# Substitutions in a minibinder against a YhcH/YjgK/YiaL family protein

The starting design was an 86-residue minibinder that laid its four strands against a YhcH/YjgK/YiaL family protein from Gammaproteobacteria. All structures and binding effects here came from computation, not measurement.

Target: MMLCDLQDWAREKHAFHPIIHQAIAFIERTDFATLQPGKIDIIPGKMFCLLQEMSTVPAQQMRPESHFDHVDVQYLLQGEETIGVARRRGDEPVAEERRHHDIVFYQKVQNEMAVPLLPGTFAVFFPHDLHRPCCQTHGECFIRKAVIKIHLSLFTEPQS

Starting binder: RAYKLVFKEFIGNYRFQVAIDQDTGNVRIAALDLYTKESIIRIVPRGEWEEGLKEVEEGARAAGEEEAAERVAELRDEVREALAAQ

The predicted pose of the binder on its target:
Amino acid sequence: MMLCDLQDWAREKHAFHPIIHQAIAFIERTDFATLQPGKIDIIPGKMFCLLQEMSTVPAQQMRPESHFDHVDVQYLLQGEETIGVARRRGDEPVAEERRHHDIVFYQKVQNEMAVPLLPGTFAVFFPHDLHRPCCQTHGECFIRKAVIKIHLSLFTEPQS
Amino acid sequence: RAYKLVFKEFIGNYRFQVAIDQDTGNVRIAALDLYTKESIIRIVPRGEWEEGLKEVEEGARAAGEEEAAERVAELRDEVREALAAQ
């Protein structure tokens, strides 16, 4: 898991893989205020953005999840959101698996840490980063976020 | 937008929410698909909230989620009570 503020990106971007640079470049050039919730292809079949709107809830109402084939870059546009994060140990009880949707939900996780996000914060979740999204920080809050899904094959391919 | 959440329920693979825009009084009715993360959203004037609910029901049915659509329709009285409490 990686955590960064976009205002610090220029100073810190050398620590990030080049394909993550492409995801952040999409965020920087996109005027999200003009868009409705939906899917935006960046690299067809390999990278896309989900623009989402929802209200946060108490953490116990959300399930921890992970993805098999994609890395998430989650960028908060509006509101405040807490995401619970735990590293996968391999023994977590699975609540539900939808392989063709690239998602697993877990019944419980150990050593979960609460990661608060504010507008302009982004987090990177790899397949071993179990994450409980949409948790409230100071009560229920309407949020907008951009979630960029990056297929794992892009991390092993030549860039440029 | 300052949306106030007034009703929520899990319906199959959907997270269903009803909220009021505190600036306009409009009602936002949404079903977020927890698997795909795509949403069915309708924003309507407050007096048209039943029409908005019906559109979300029809959106779920169009997505092939007949059981979820039926459950959305069954929530009309609960949504009415939640909105009236505002």
């Amino acid at each position: 898991m990686m955590l960064c503020d976009l205002q610090d990106w220029a100073r810190e971007k050398h620590a990030f893989h080049p394909i993550i640079h492409q995801a952040i470049a999409f965020i920087e050039r996109t005027d999200f205020a003009t868009l409705q919730p939906g899917k935006i292809d960046i690299i067809p079949g390999k990278m896309f953005c989900l623009l989402q709107e929802m209200s946060t809830v108490p953490a116990q109402q959300m399930r921890p999840e992970s993805h098999f084939d994609h890395v998430d870059v989650q960028y908060l546009l509006q509101g405040e959101e807490t995401i619970g994060v735990a590293r996968r140990r391999g023994d977590e009880p699975v609540a539900e698996e939808r392989r063709h949707h690239d998602i697993v939900f877990y019944q419980k996780v150990q050593n979960e840490m609460a990661v608060p996000l504010l507008p302009g914060t982004f987090a990177v979740f790899f397949p071993h980063d179990l994450h409980r999204p949409c948790c409230q920080t100071h009560g229920e809050c309407f949020i907008r976020k951009a979630v960029i899904k990056i297929h794992l094959s892009l991390f092993t391919e030549p860039q440029s | 937008r300052a949306y106030k959440l007034v009703f929520k329920e899990f319906i199959g693979n959907y997270r269903f929410q009803v909220a009021i825009d505190q600036d306009t009084g409009n009602v936002r009715i949404a079903a977020l698909d927890l698997y795909t993360k795509e949403s069915i959203i309708r924003i309507v004037p407050r007096g048209e909230w039943e029409e908005g609910l019906k559109e979300v029901e029809e959106g779920a049915r169009a997505a092939g989620e007949e059981e979820a659509a039926e459950r959305v329709a069954e929530l009309r009285d609960e949504v009415r009570e939640a909105l009236a409490a505002q």

At the center of the interface, binder Arg15, Gln17 and Arg28 hydrogen-bonded to the backbone of the target strand carrying Glu53, Met54 and Ser55. Binder Tyr3 rested on target Phe142, while binder Tyr35 and Lys37 reached patches around target Phe105 and Glu65. Each round began from the best design so far, called the parent.

## Round 1: L5P

Binder Leu5, in the first strand, lay against target Ser55. Predicted engagement of the target by the L5P variant waned sharply, and the parent was kept. No reliable binding mode emerged. Proline lacks a backbone NH and fits poorly within strands, so it may have distorted this part of the sheet.

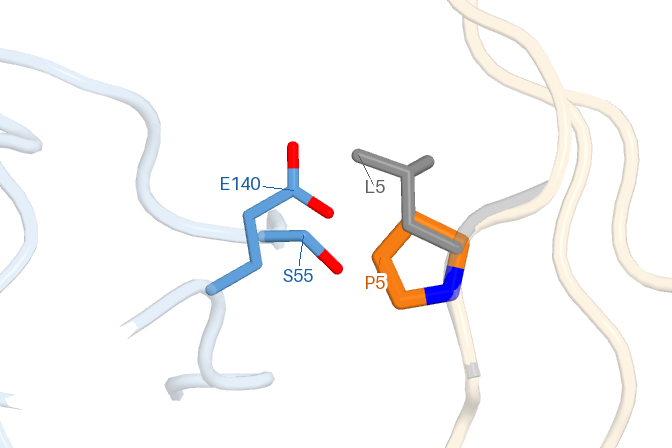
L5P laid onto the parent's pose near target Ser55 and Glu140, with the old side chain gray, the new one orange and target residues blue. In every panel, a dashed line is a polar contact in that particular model; a bond that most other predictions lack is treated as absent in the text.

## Round 2: R1A/R28G

The backbone of binder Arg1 hydrogen-bonded to target Gln78. Binder Arg28, in the third strand, touched target Phe142 and held Glu53 by a salt bridge and a hydrogen bond to its backbone. When R1A/R28G was modeled, the complex was greatly destabilized, and the parent stayed. The variant could not be placed with certainty. Losing the hold on Glu53 was a plausible cause, but this round did not separate the substitutions.

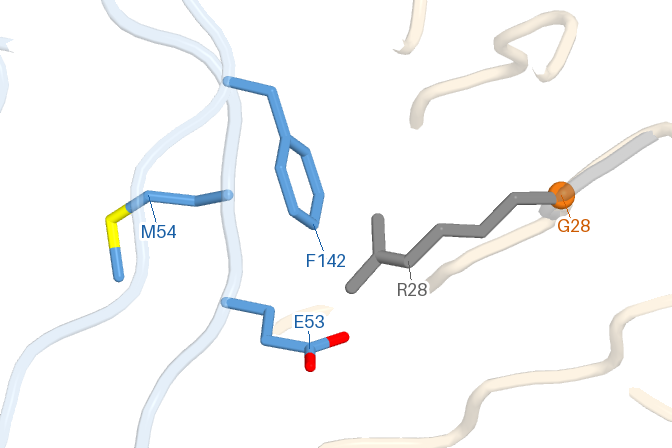
R28G laid onto the parent's pose, with target Glu53, Met54 and Phe142.

## Round 3: L32F

Binder Leu32, in the third strand, rested on target Met54. The L32F variant was predicted to bind more avidly than the parent and replaced it. Phe32 kept the Met54 contact and also reached target Gln52, although binder Tyr35 lost its hydrogen bond to target Arg98. The broader ring probably covered more of the target strand.

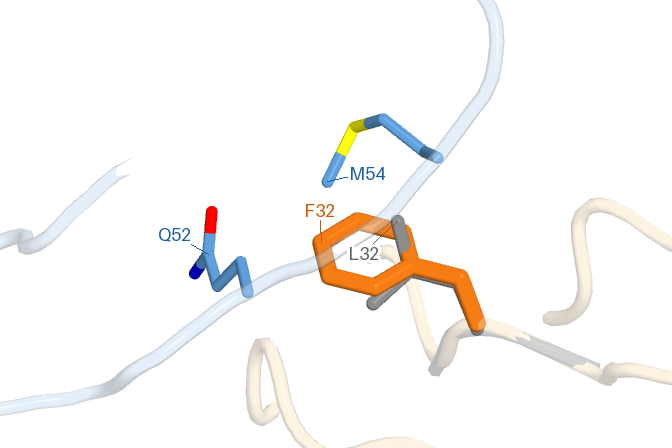
L32F beside target Gln52 and Met54.

## Round 4: F32Y/L34F

Binder Phe32 covered target Gln52 and Met54, while Leu34, in the following loop, only grazed target Met62, Ile103 and Phe105. Computed engagement by the F32Y/L34F variant fell steeply, and neither substitution was kept. Tyr32 retained the same partners, Phe34 met target Phe105, and binder Thr36 gained contact with target His101. These contacts did not explain the decline.

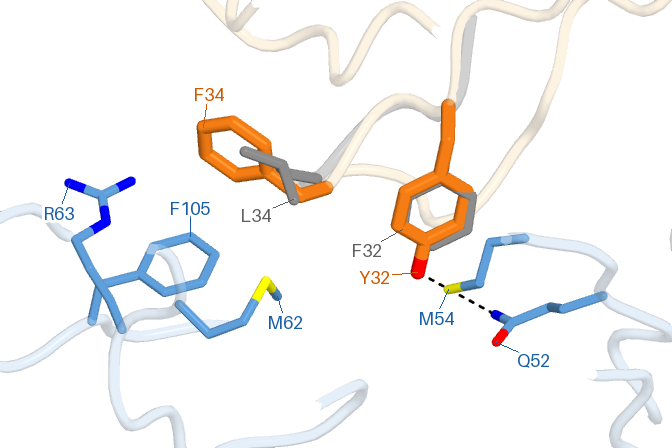
F32Y/L34F among target Gln52, Met54, Met62, Arg63 and Phe105.

## Round 5: R28V

Binder Arg28 paired with target Glu53 and leaned on Phe142. Modeling R28V gave a much less stable complex, so the parent stood. No dependable bound arrangement was found. Valine suits strands, but it was probably too short to replace arginine's packing, and its side chain offers neither charge nor hydrogen bonds.

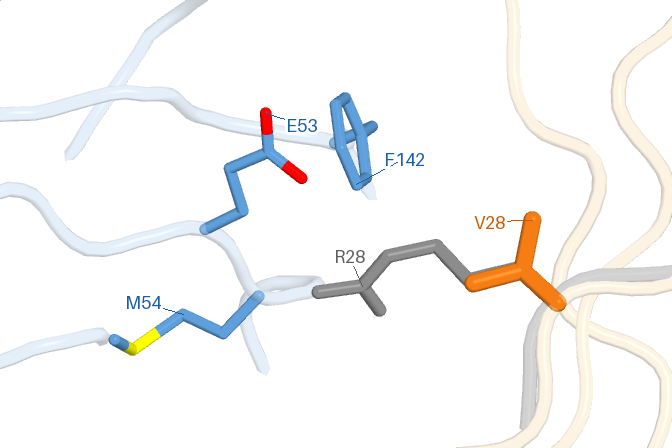
R28V superimposed on the parent's pose, near target Glu53, Met54 and Phe142.

## Round 6: K37G

Binder Lys37, in the fourth strand, lay along target Leu50 and formed a salt bridge with Glu65. The K37G variant was expected to bind far less avidly than the parent and was dropped. Its position on the target was uncertain. Glycine removed both the aliphatic stem and the charged tip, and may also have loosened the strand.

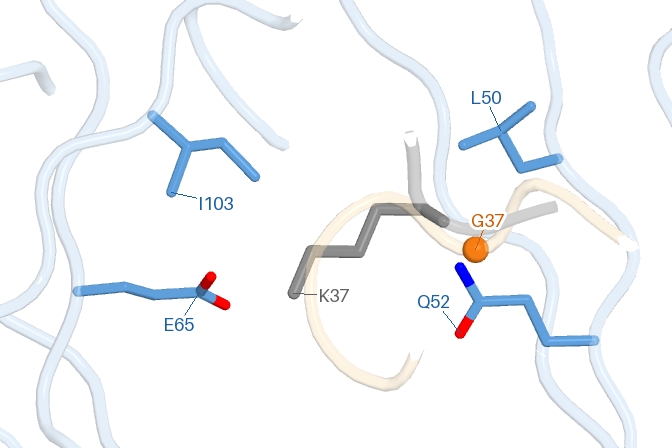
K37G with target Leu50, Gln52, Glu65 and Ile103.

## Round 7: R28Y

Binder Arg28 supplied both polar bonds to target Glu53 and packing against Glu53 and Phe142. Predicted engagement by the R28Y variant waned, and arginine was retained. Tyr28 still touched both residues but made neither the salt bridge nor the hydrogen bond. Relative to the parent, binder Lys8 gained a salt bridge with target Glu140, binder Leu5 lost a backbone hydrogen bond to that residue, and binder Gln17 lost its packing against target Ser55. The ring seemed to replace arginine's bulk but not its polar chemistry.

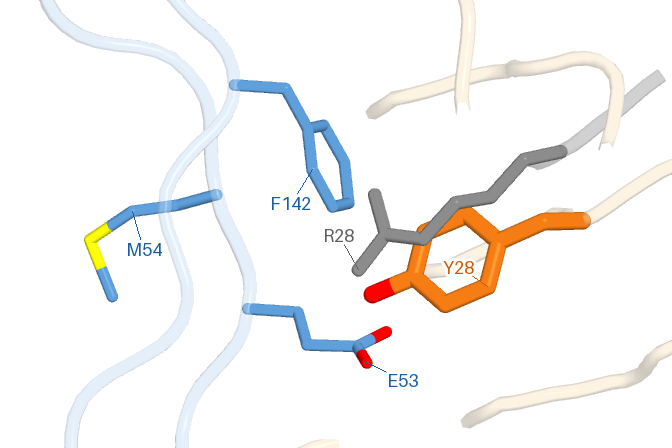
R28Y beside target Glu53, Met54 and Phe142.

## Round 8: L5E/Y35G

In this parent, binder Leu5 touched target Ser55 and Glu140, with a backbone hydrogen bond to the latter. Binder Tyr35, in a loop, hydrogen-bonded to target Glu96 and nestled against Arg98, His101 and Phe105. With L5E/Y35G, the modeled complex was severely destabilized, and the parent was kept. No clear binding mode remained. The new charge, the missing ring or both could have been responsible.

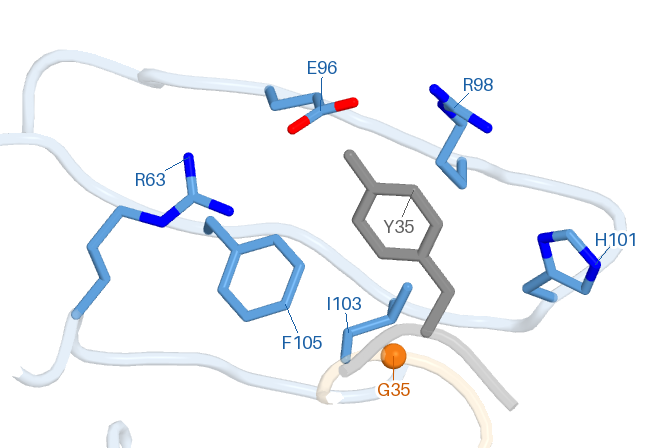
Y35G laid onto the parent's pose, with target Glu96, Arg98, His101 and Phe105.

## Round 9: R28M

Binder Arg28 engaged both the side chain and the backbone of target Glu53, next to Phe142. The R28M variant was likely, by prediction, to bind much less avidly than the parent, and was set aside. It could not be positioned reliably. Methionine is long and flexible but uncharged, which suggested that reach alone was insufficient here.

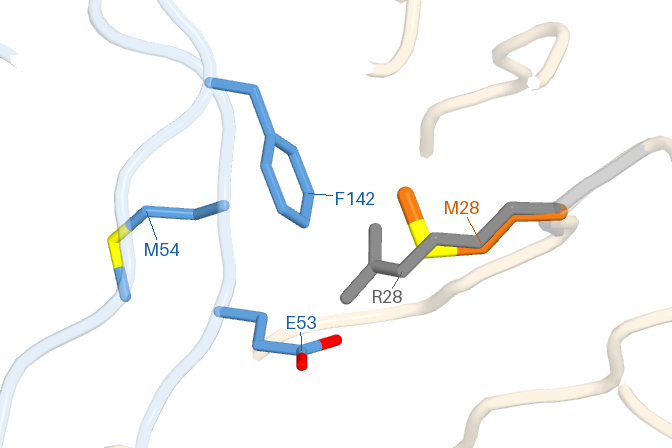
R28M overlaid on the parent's pose, near target Glu53, Met54 and Phe142.

## Round 10: L5E

Binder Leu5 sat against target Ser55 and Glu140. Computed engagement by the L5E variant dropped sharply, and leucine stayed. No trustworthy placement emerged, even with binder Tyr35 intact. A carboxylate near Glu140 may have been repelled, while also giving up leucine's nonpolar packing.

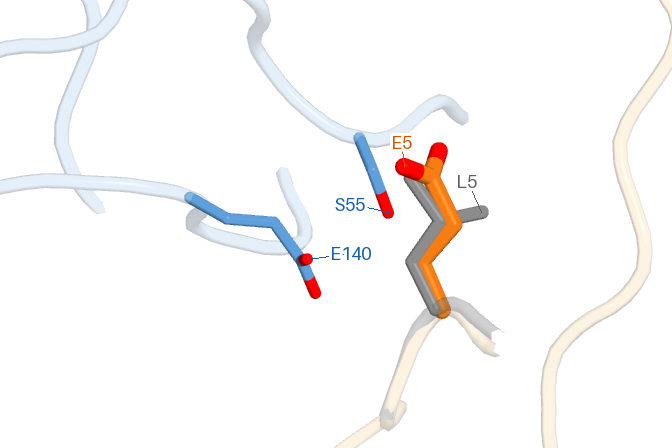
L5E laid onto the parent's pose, beside target Ser55 and Glu140.

## Round 11: Q22K/K37G

Binder Gln22, in a loop, had no lasting contact with the target, whereas binder Lys37 met target Leu50 and Glu65. When Q22K/K37G was modeled, the complex was strongly destabilized, leaving the parent in place. The bound arrangement was unresolved. K37G alone had behaved similarly, so it probably sufficed, and Q22K brought no evident rescue.

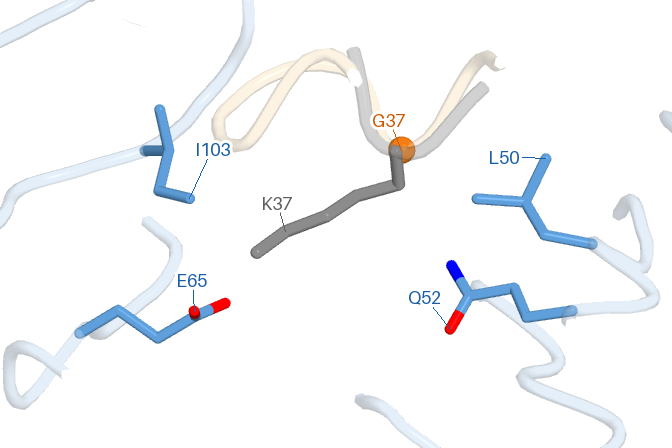
K37G near target Leu50, Gln52, Glu65 and Ile103.

## Round 12: A19H

Binder Ala19, in the second strand, made no consistent contact with the target. The A19H variant was predicted to bind far more avidly and became the parent, carrying L32F with it. His19 hydrogen-bonded to target Ser55 and rested against Phe142. Binder Arg15 also gained contact with target Met62, and binder Tyr35 recovered its hydrogen bond to target Arg98, while binder Leu5 lost its backbone bond to target Glu140. The imidazole probably filled space that alanine left open, suiting both a hydroxyl and an aromatic neighbor.

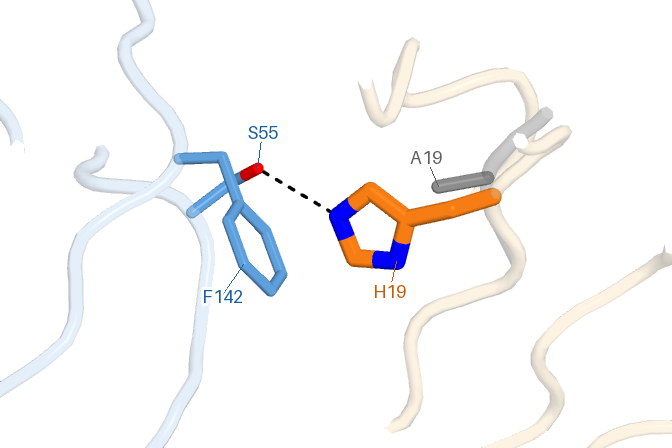
A19H with target Ser55 and Phe142.

## Round 13: Y35N/K37I

Binder Tyr35 hydrogen-bonded to target Glu96 and Arg98 and touched His101 and Phe105. Binder Lys37 contacted target Leu50 and Glu65 and made a backbone hydrogen bond to Gln52. Predicted engagement by the Y35N/K37I variant weakened greatly, and the pair was discarded.

The binder shifted, with Asn35 against target Ile103 and Ile37 against target Lys39 and Leu50. Binder Leu34 gained a backbone hydrogen bond to target Gln52, but Phe32 left that residue, and Arg28 lost its bond to the backbone of target Glu53. The original pair may have helped keep the central contacts aligned.

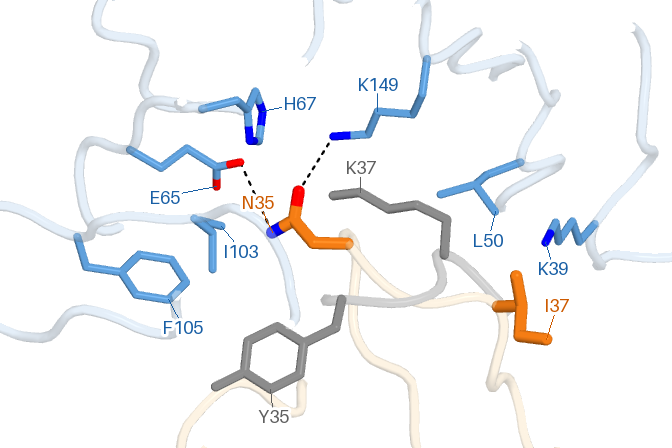
Y35N/K37I with the parent laid onto the new pose, near target Lys39, Leu50, Glu65, Ile103 and Phe105.

## Round 14: L5I/R28M

Binder Leu5 touched target Ser55 and Glu140, and binder Arg28 held target Glu53 beside Phe142. L5I/R28M left the modeled complex far less stable, and the parent was retained. No convincing placement was obtained. R28M had already been very costly in an earlier parent, so isoleucine's own effect remained unknown.

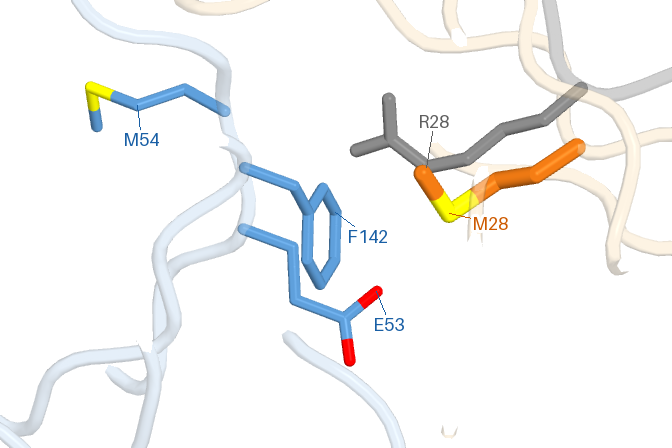
R28M with target Glu53, Met54 and Phe142.

## Round 15: A2N/R15L

Binder Ala2, in the N-terminal loop, had no persistent target partner. Binder Arg15, in the second strand, hydrogen-bonded to the backbone of target Ser55 and touched Met62. The A2N/R15L variant was expected to bind more avidly than the parent, and both substitutions were kept.

Asn2 likewise found no regular partner, while Leu15 traded arginine's contacts for packing against target Val57. Binder Arg1 gained a hydrogen bond to the backbone of target Leu35 and contacts with Phe142 and Arg144. Leucine may have suited the nonpolar valine, or the N-terminus may have settled better, but neither substitution was tested alone.

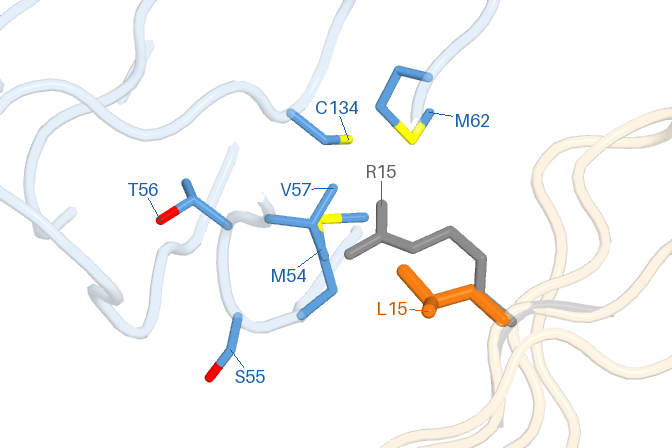
R15L near target Met54, Ser55, Val57 and Met62.

## The resulting design: A2N/R15L/A19H/L32F

The best design overall carried A2N/R15L/A19H/L32F. It was predicted to bind far better than the start, with a confidently modeled interface.

Final binder: RNYKLVFKEFIGNYLFQVHIDQDTGNVRIAAFDLYTKESIIRIVPRGEWEEGLKEVEEGARAAGEEEAAERVAELRDEVREALAAQ

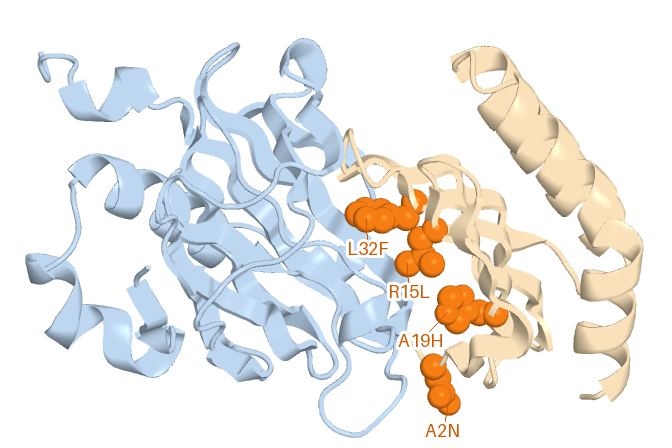
The whole final complex, with the target pale blue, the binder pale orange and the side chains that differ from the start as orange spheres.

## What the predictions favored

The predictions favored a sheet that both covered and hydrogen-bonded to the target strand from Gln52 to Ser55. On the binder, this meant histidine at 19 for target Ser55 and Phe142, arginine at 28 for target Glu53, and phenylalanine at 32 over target Gln52 and Met54. Around that center, they favored leucine at 5 and lysine at 37, whose stem and charge matched target Leu50 and Glu65. Tyrosine at 35 and leucine at 15 also belonged to the preferred interface, though both positions were changed only in pairs.

The predictions disfavored proline or glutamate at binder position 5, glycine at 37, and every uncharged replacement tried at 28, where tyrosine cost least. They also disfavored F32Y/L34F, so added aromatic contact did not by itself ensure better modeled binding.